# Side-chain changes in a nanobody against a methyltransferase DNA-binding domain protein

The starting design was a 118-residue nanobody (VHH) modelled against a largely helical face of its target, a methylated-DNA-[protein]-cysteine S-methyltransferase DNA binding domain-containing protein.

Target: MARKSWQEKLADDKDLPRVEKITDKMSKRWGEGTFVIPAPREVDEIMREVPEGKLITINQIRQILAKKHNATIACPITTGIFAWIAAHAAEEARAEGKKDITPWWRTLKTGGILNEKYPGGIERQKELLEKEGHKIIQKGKKYVVADFEKHLIQL

Starting design: EVQLVESGGGLVQPGGSLRLSCAASGYTFTTMTFGWYRQAPGKGREFVAAIDFGGKTEYADSVKGRFTISRDNSKNTVYLQMNSLRAEDTAVYYCAARGLLRKEFRYWGQGTQVTVSS

The predicted pose of the binder on its target:
Amino acid sequence: MARKSWQEKLADDKDLPRVEKITDKMSKRWGEGTFVIPAPREVDEIMREVPEGKLITINQIRQILAKKHNATIACPITTGIFAWIAAHAAEEARAEGKKDITPWWRTLKTGGILNEKYPGGIERQKELLEKEGHKIIQKGKKYVVADFEKHLIQL
Amino acid sequence: EVQLVESGGGLVQPGGSLRLSCAASGYTFTTMTFGWYRQAPGKGREFVAAIDFGGKTEYADSVKGRFTISRDNSKNTVYLQMNSLRAEDTAVYYCAARGLLRKEFRYWGQGTQVTVSS
């Protein structure tokens, strides 16, 4: 059986989204309450709405999803994974000739940090961000959008 | 790009009923808020109803109790059931949508004519 395409991974919700109670074991890291494991598609849909010249961080996506689902937090692990899947699915769709794709390059790690696992690595995300007027600076091994906070979508 | 196509408009007598449909394409439908607006000749576009991703509804006072907005995510379709229609409901009805990030409806259909006349 061939491996699933990125678009197939993005469309595969299984039983998501799902709100779970934060267990005593998890609470030392995550606090108390509930967490939502989002569906991959709802992460993609948030990313798709970020307009040109604006940015969003994974933490902001988690805040939106926690609020949407009346959860204390959104899962710190899966939300970033689903953004990564959405980014690769968007480039897969572009390679197939689709023009209306998720503008994945506008999604950053917390702190305004570019993500090397996104399609084409740092260089590609940097190039796309620069076309939209952003300046990328290097801080050690990390690449950051200069003044990213001024360009964040307002929640 | 999100595309919205309305259907179900037509001519109906006062007191009658009509069901409008709005088919959405281009996006996953599940996170969007949808609305219906209407525009009578010579007037501005006015809000009719909205339904958010969680199913919470809002209605203009002029249609409360007569109109019901609903959504079927499996069909990417939003409906407006219009009962007890009046001549004042005559207008072009527009489907609109917005996502989770923005306050304004940004995606609009081309509209469907509803005429309430004897």

Residues are numbered sequentially along each chain, not by an antibody scheme. The binder's CDR1 loop lay over target Glu42, Glu45 and Arg48, and Phe53 of CDR2 rested on target Lys68. In CDR3, Leu100 and Leu101 covered target Ile46, Glu49, Val50, Ile64 and Ile153, while Arg102 met target Pro51.

All structures and binding effects were computed, not measured, and may be mistaken. Each variant was made from and compared with the best design so far, called the template.

## R102L

The R102L variant was predicted to bind better and became the template. Arg102 had rested on target Pro51, whereas leucine only grazed target Glu49 and Ile153. Binder Thr31 also gained contact with target Lys68. Leucine may have suited the nonpolar surroundings better, although its own contacts explained little.

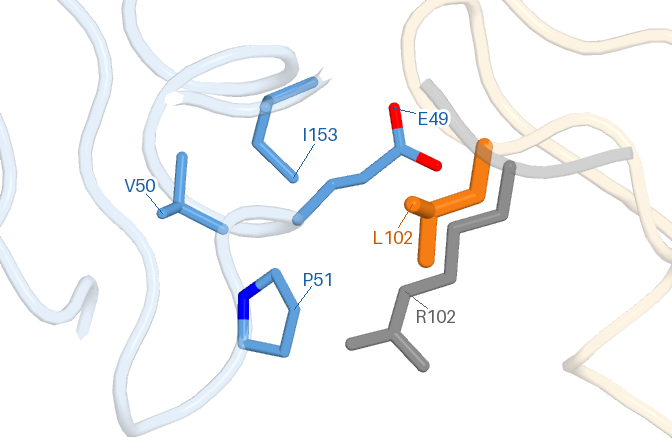
R102L near target Glu49, Pro51 and Ile153, with the old side chain gray, the new one orange and target residues blue. Only one of the repeated predictions is pictured each time, with dashes for its possible hydrogen bonds; the discussion ignores those that don't recur across predictions.

## M32L+F53Y

With M32L+F53Y, modelled binding was tighter, and both changes were carried forward. Neither residue at position 32 made lasting contact with the target, and Tyr53 lay against target Lys68 as phenylalanine had. A backbone hydrogen bond to target Glu49 passed from binder Gly99 to Leu102, while binder Glu1 lost its bond to target Asp100 and binder Tyr27 left target Arg48. The gain could not be assigned to either change alone.

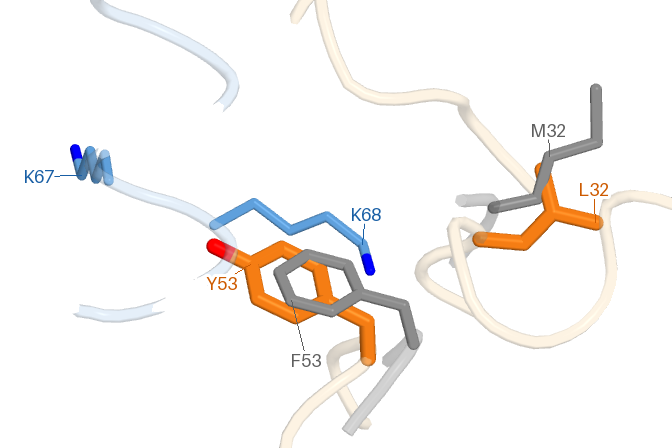
M32L+F53Y, with target Lys67 and Lys68.

## G99N

The G99N form was predicted to grip the target far less tightly and was discarded. Gly99 had only brushed target Glu49, and the variant could not be placed reliably. The loop may need glycine's small size or its unusual backbone freedom.

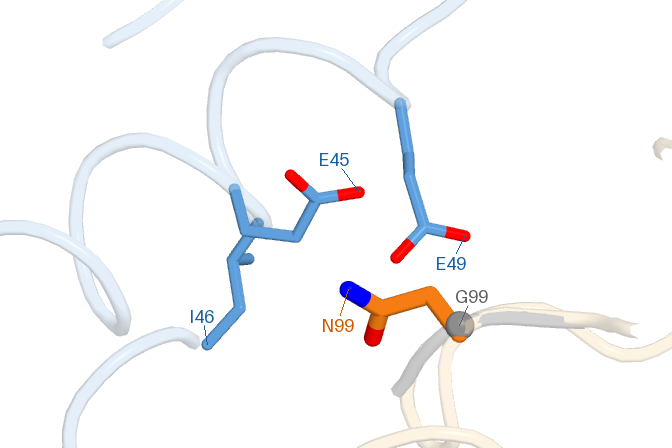
G99N superposed on the template's pose, near target Glu45, Ile46 and Glu49.

## Y53K

Swapping in Y53K gave a much weaker predicted binder, so tyrosine stayed. Its ring had lain against target Lys68, whereas lysine yielded no dependable pose. Repulsion from target Lys67 and Lys68 was a plausible cause.

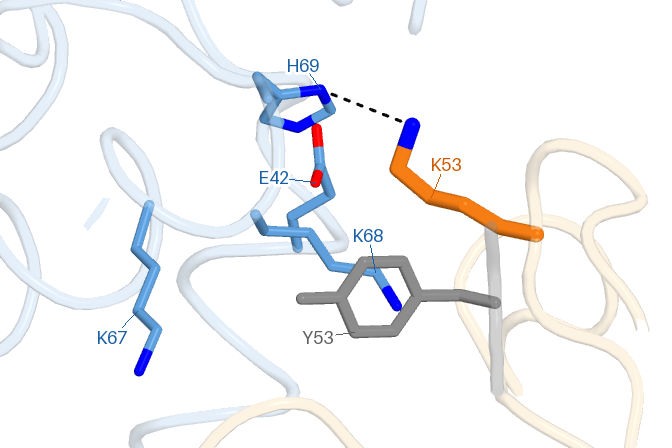
Y53K, with target Glu42, Lys67, Lys68 and His69.

## Y53Q

All told, the Y53Q variant was computed to bind more weakly and was set aside. Glutamine still reached target Lys68, but binder Leu100 and Leu101 lost contact with target Ile64 and Ile56, respectively. A flexible polar side chain may have braced the interface less well than a ring.

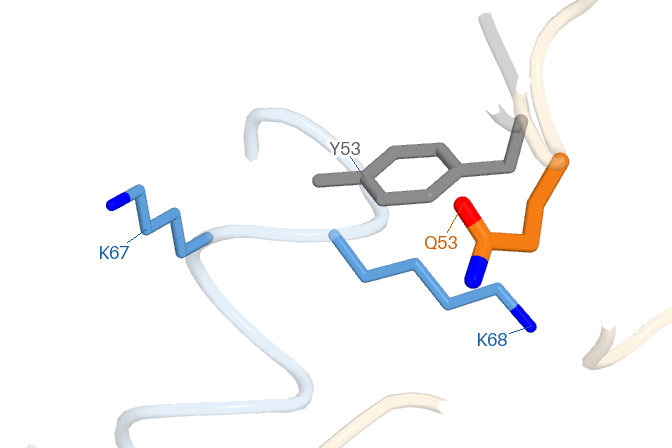
Y53Q beside target Lys67 and Lys68.

## Y27W

The Y27W variant bound better in the prediction and was kept. In the template, Tyr27 had leaned on target Arg41. Tryptophan instead spread across target Glu45, Arg48 and Glu49 and hydrogen-bonded to Glu45. The indole probably suited this helix because it can cover the carbon stems of charged side chains while offering an NH to a carboxylate. Binder Gly99 and Tyr107 also gained hydrogen bonds to target Glu49, although Leu102 lost its own.

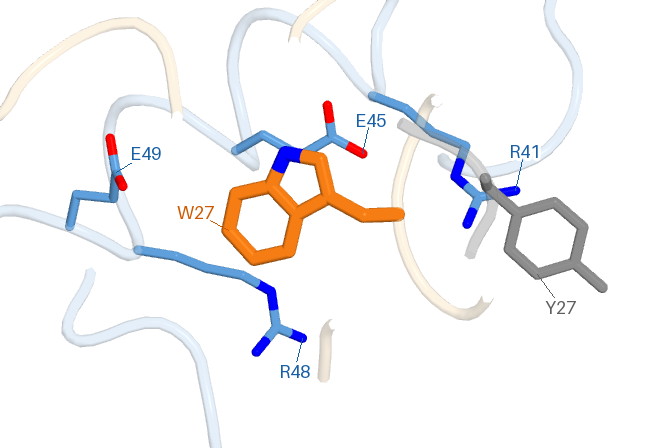
Y27W, with target Arg41, Glu45, Arg48 and Glu49.

## W27Y+Y53F

With W27Y+Y53F, predicted binding was far looser, and neither reversion was retained. Tyr27 returned to target Arg41, giving up the indole's contacts, and binder Thr28 and Thr31 lost hydrogen bonds to target Glu45. Phe53 remained on target Lys68. The result was consistent with the earlier benefit of Trp27, but the two effects were not separated.

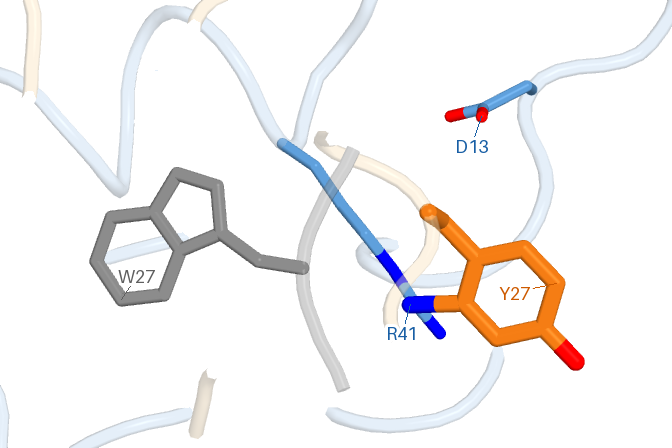
W27Y near target Asp13 and Arg41, with the template superposed on the variant's pose.

## L100I

The L100I form held the target far less tightly in the model and was dropped. Leu100 had nestled among target Ile46, Ile64 and Lys68, with its backbone bonded to target Glu49. No trustworthy placement emerged for the variant. Because the two residues are isomers, the site appeared to select for shape as well as hydrophobicity.

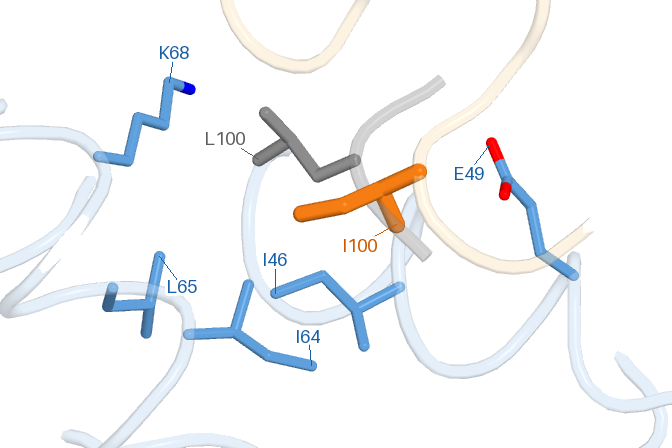
L100I, with target Ile46, Glu49, Ile64, Leu65 and Lys68.

## L101I

Introducing L101I left a much weaker predicted binder, and the template stood. Isoleucine preserved the backbone bond to target Glu49 and the contact with target Ile153, but traded target Ile46 and Val50 for Ile64. Neighbouring binder Leu102 came away from target Glu49 and Ile153. Branching next to the backbone may have unseated the loop.

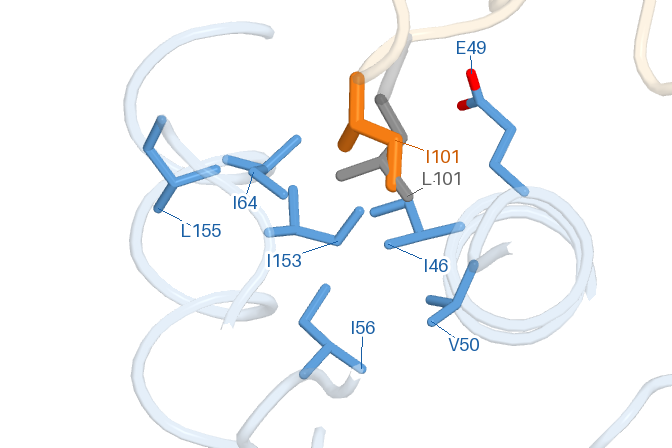
L101I, with target Ile46, Glu49, Val50, Ile64 and Ile153.

## G99K

Overall, the G99K variant was expected to bind far more weakly and was rejected. Glycine's backbone hydrogen bond to target Glu49 gave way to a glancing contact, the binder moved, and its Trp27 no longer lay on target Glu45 and Arg48. The cost of replacing glycine apparently outweighed any attraction between lysine and glutamate.

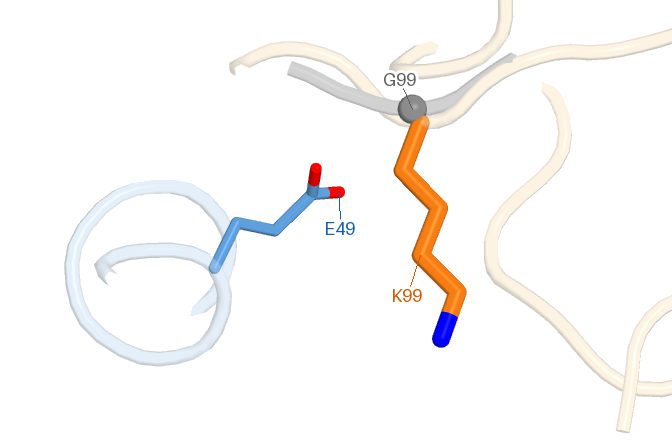
G99K near target Glu49, with the template superposed on the variant's pose.

## R98L

The R98L variant was predicted to bind worse and was not kept. Arg98 had only skimmed target Glu49, and leucine found no stable partner. Nevertheless, the binder slid toward target Asp13 and Pro17, and its Trp27 left target Arg48 and Glu49. Arginine may have helped indirectly, through loop shape or long-range attraction.

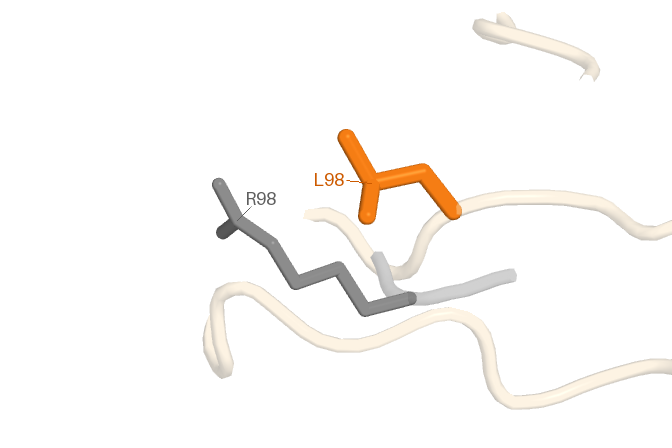
R98L, with no target residue near enough to be drawn.

## L100E

With L100E, computed binding was far looser, so leucine was retained. Glutamate kept the backbone bond to target Glu49 and the contact with target Lys68, but lost target Ile46 and Ile64. CDR1 contacts also rearranged. Placing a carboxylate against this hydrophobic patch was probably costly.

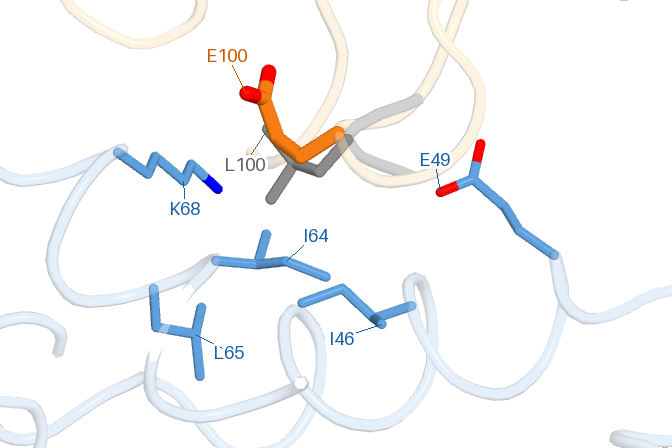
L100E, with target Ile46, Glu49, Ile64, Leu65 and Lys68.

## L102H

The L102H form was modelled as gripping far less tightly and was discarded. Leu102 had rested against target Glu49 and Ile153, whereas the histidine variant's position was uncertain. Together with the earlier replacement of arginine, this suggested a preference for a nonpolar, aliphatic side chain.

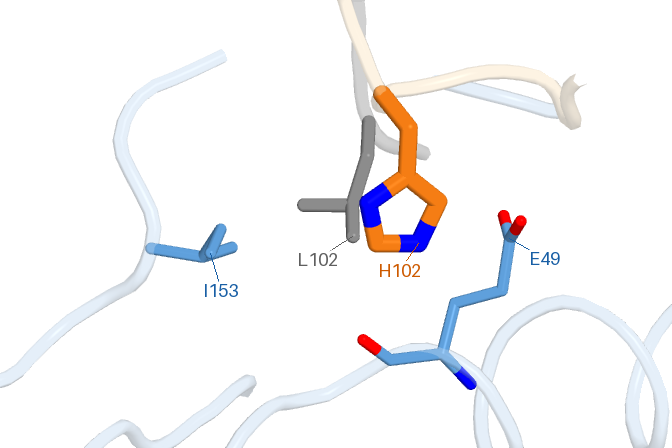
L102H superposed on the template's pose, near target Glu49 and Ile153.

## T31S

Swapping in T31S produced a stronger predicted binder, which became the template. Threonine had touched target Glu42 and hydrogen-bonded to target Glu45, while serine bonded to target Lys68. Removing the methyl group may have freed the hydroxyl to turn. The contacts did not fully explain the gain, since binder Thr30 lost its backbone bond to that lysine and binder Leu102 lost its packing.

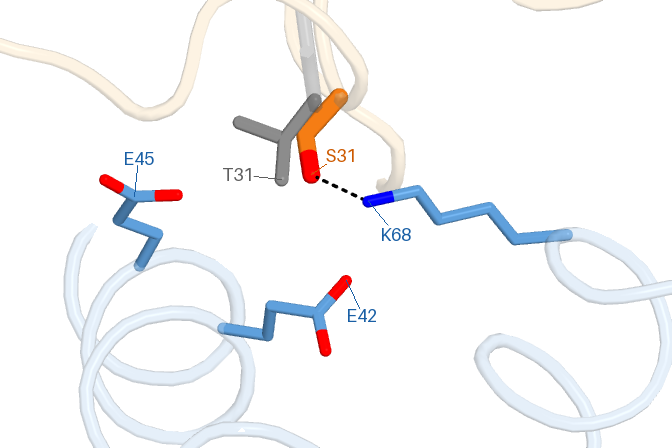
T31S, with target Glu42, Glu45 and Lys68.

## Y107W

All told, the Y107W variant was computed to bind more strongly and was carried forward. Tyrosine's hydrogen bond to target Glu49 disappeared, and tryptophan made no persistent target contact. However, the backbones of binder Leu100 and Leu102 gained bonds to that glutamate, and Leu101 reached target Ile56. The benefit was probably indirect, arising from a better-seated CDR3.

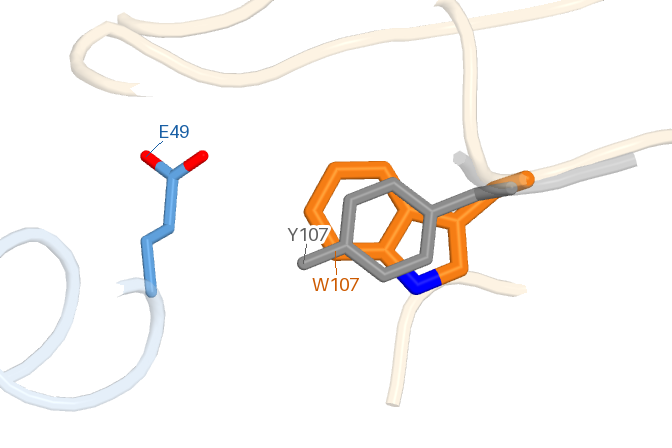
Y107W, with target Glu49.

## G99Y

The G99Y variant bound far worse in the prediction and was dropped. Glycine had lightly touched target Glu49, and tyrosine left the binder without a credible pose. As with asparagine and lysine, the loop seemed unable to accommodate the side chain.

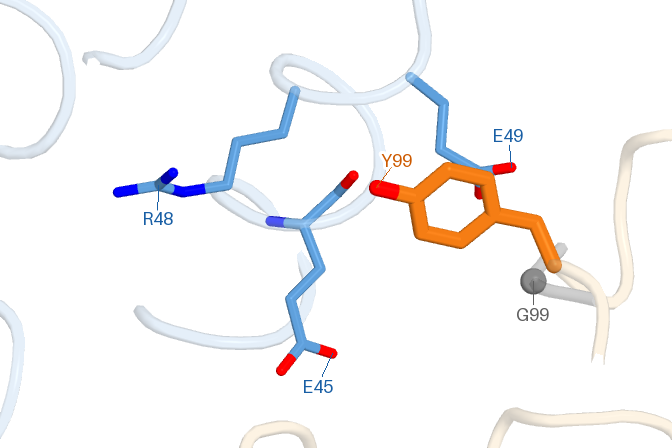
G99Y superposed on the template's pose, near target Glu45, Arg48 and Glu49.

## S31F

With S31F, modelled binding was much looser, and serine stayed. Phenylalanine contacted target Arg41, Glu42 and Glu45 but forfeited the hydrogen bond to target Lys68. Binder Thr28 lost its bonds to target Glu45, and binder Trp27 left target Glu49. The bulky ring seemingly made its contacts at its neighbours' expense.

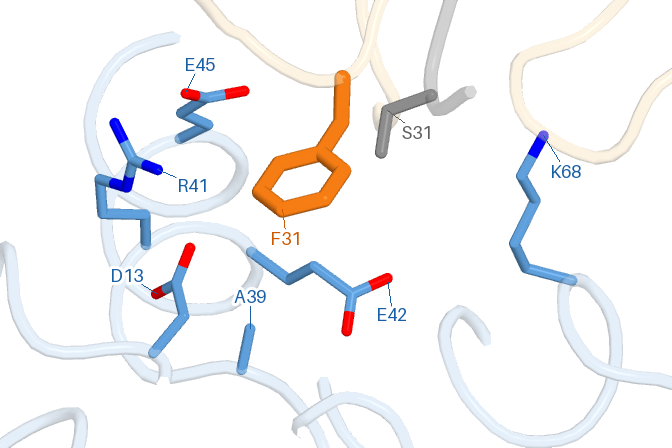
S31F, with target Arg41, Glu42, Glu45 and Lys68.

## Y53G

The Y53G form was predicted to hold the target less tightly and was not adopted. Removing the ring abolished its contact with target Lys68, and binder Trp27 lost its hydrogen bond to target Glu45. Like the lysine and glutamine variants, this pointed to a preference for an aromatic residue.

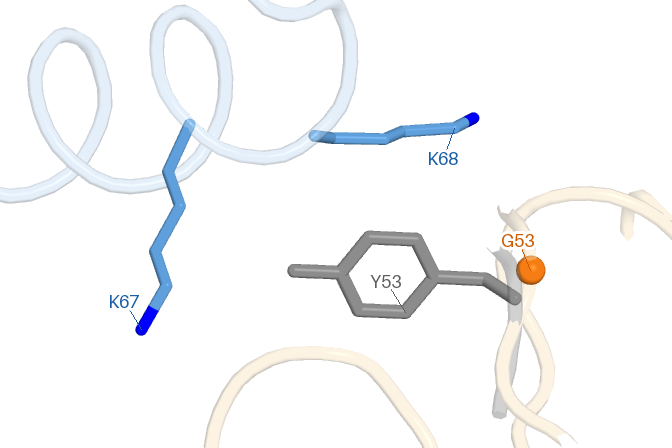
Y53G, with target Lys67 and Lys68.

## Y27W+T31S+M32L+F53Y+R102L+Y107W

The best design combined these six changes. It was predicted to bind far better than the starting design, and its interface was modelled with confidence.

Final design: EVQLVESGGGLVQPGGSLRLSCAASGWTFTSLTFGWYRQAPGKGREFVAAIDYGGKTEYADSVKGRFTISRDNSKNTVYLQMNSLRAEDTAVYYCAARGLLLKEFRWWGQGTQVTVSS

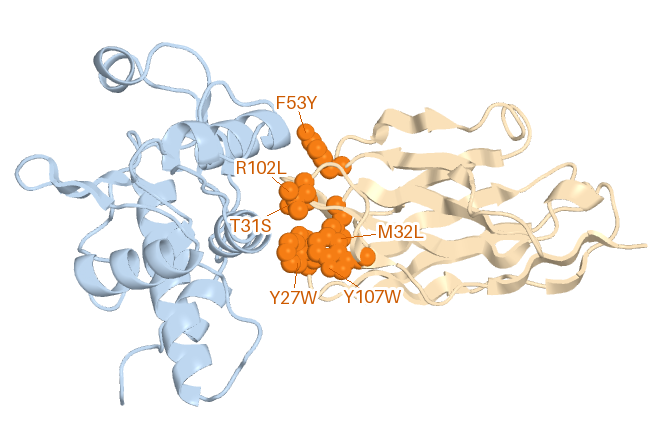
The final complex, with the target pale blue, the binder pale orange and side chains that differ from the start as orange spheres.

## What the predictions favored

The predictions favored a binder that covered the target's hydrophobic patch and hydrogen-bonded to the glutamates beside it. In CDR3, Leu100 lay on target Ile46 and Ile64, and Leu101 on target Val50, Ile56 and Ile153. Target Glu49 accepted backbone hydrogen bonds from binder residues 100 to 102 and formed a salt bridge with binder Arg106.

Around this core, aromatic rings suited the target's long charged side chains, with binder Trp27 across target Glu45, Arg48 and Glu49, and binder Tyr53 on target Lys68. The binder's small hydroxyl-bearing Thr28 and Ser31 bonded to target Glu45 and Lys68, respectively. Binder Arg98, Gly99, Leu102 and Trp107 were preferred despite little side-chain contact, possibly because they shaped the loop.

The predictions argued against replacing binder Gly99, and against isoleucine at 100 or 101, glutamate at 100, histidine at 102, a bulky ring at 31, and nonaromatic residues, especially lysine, at 53.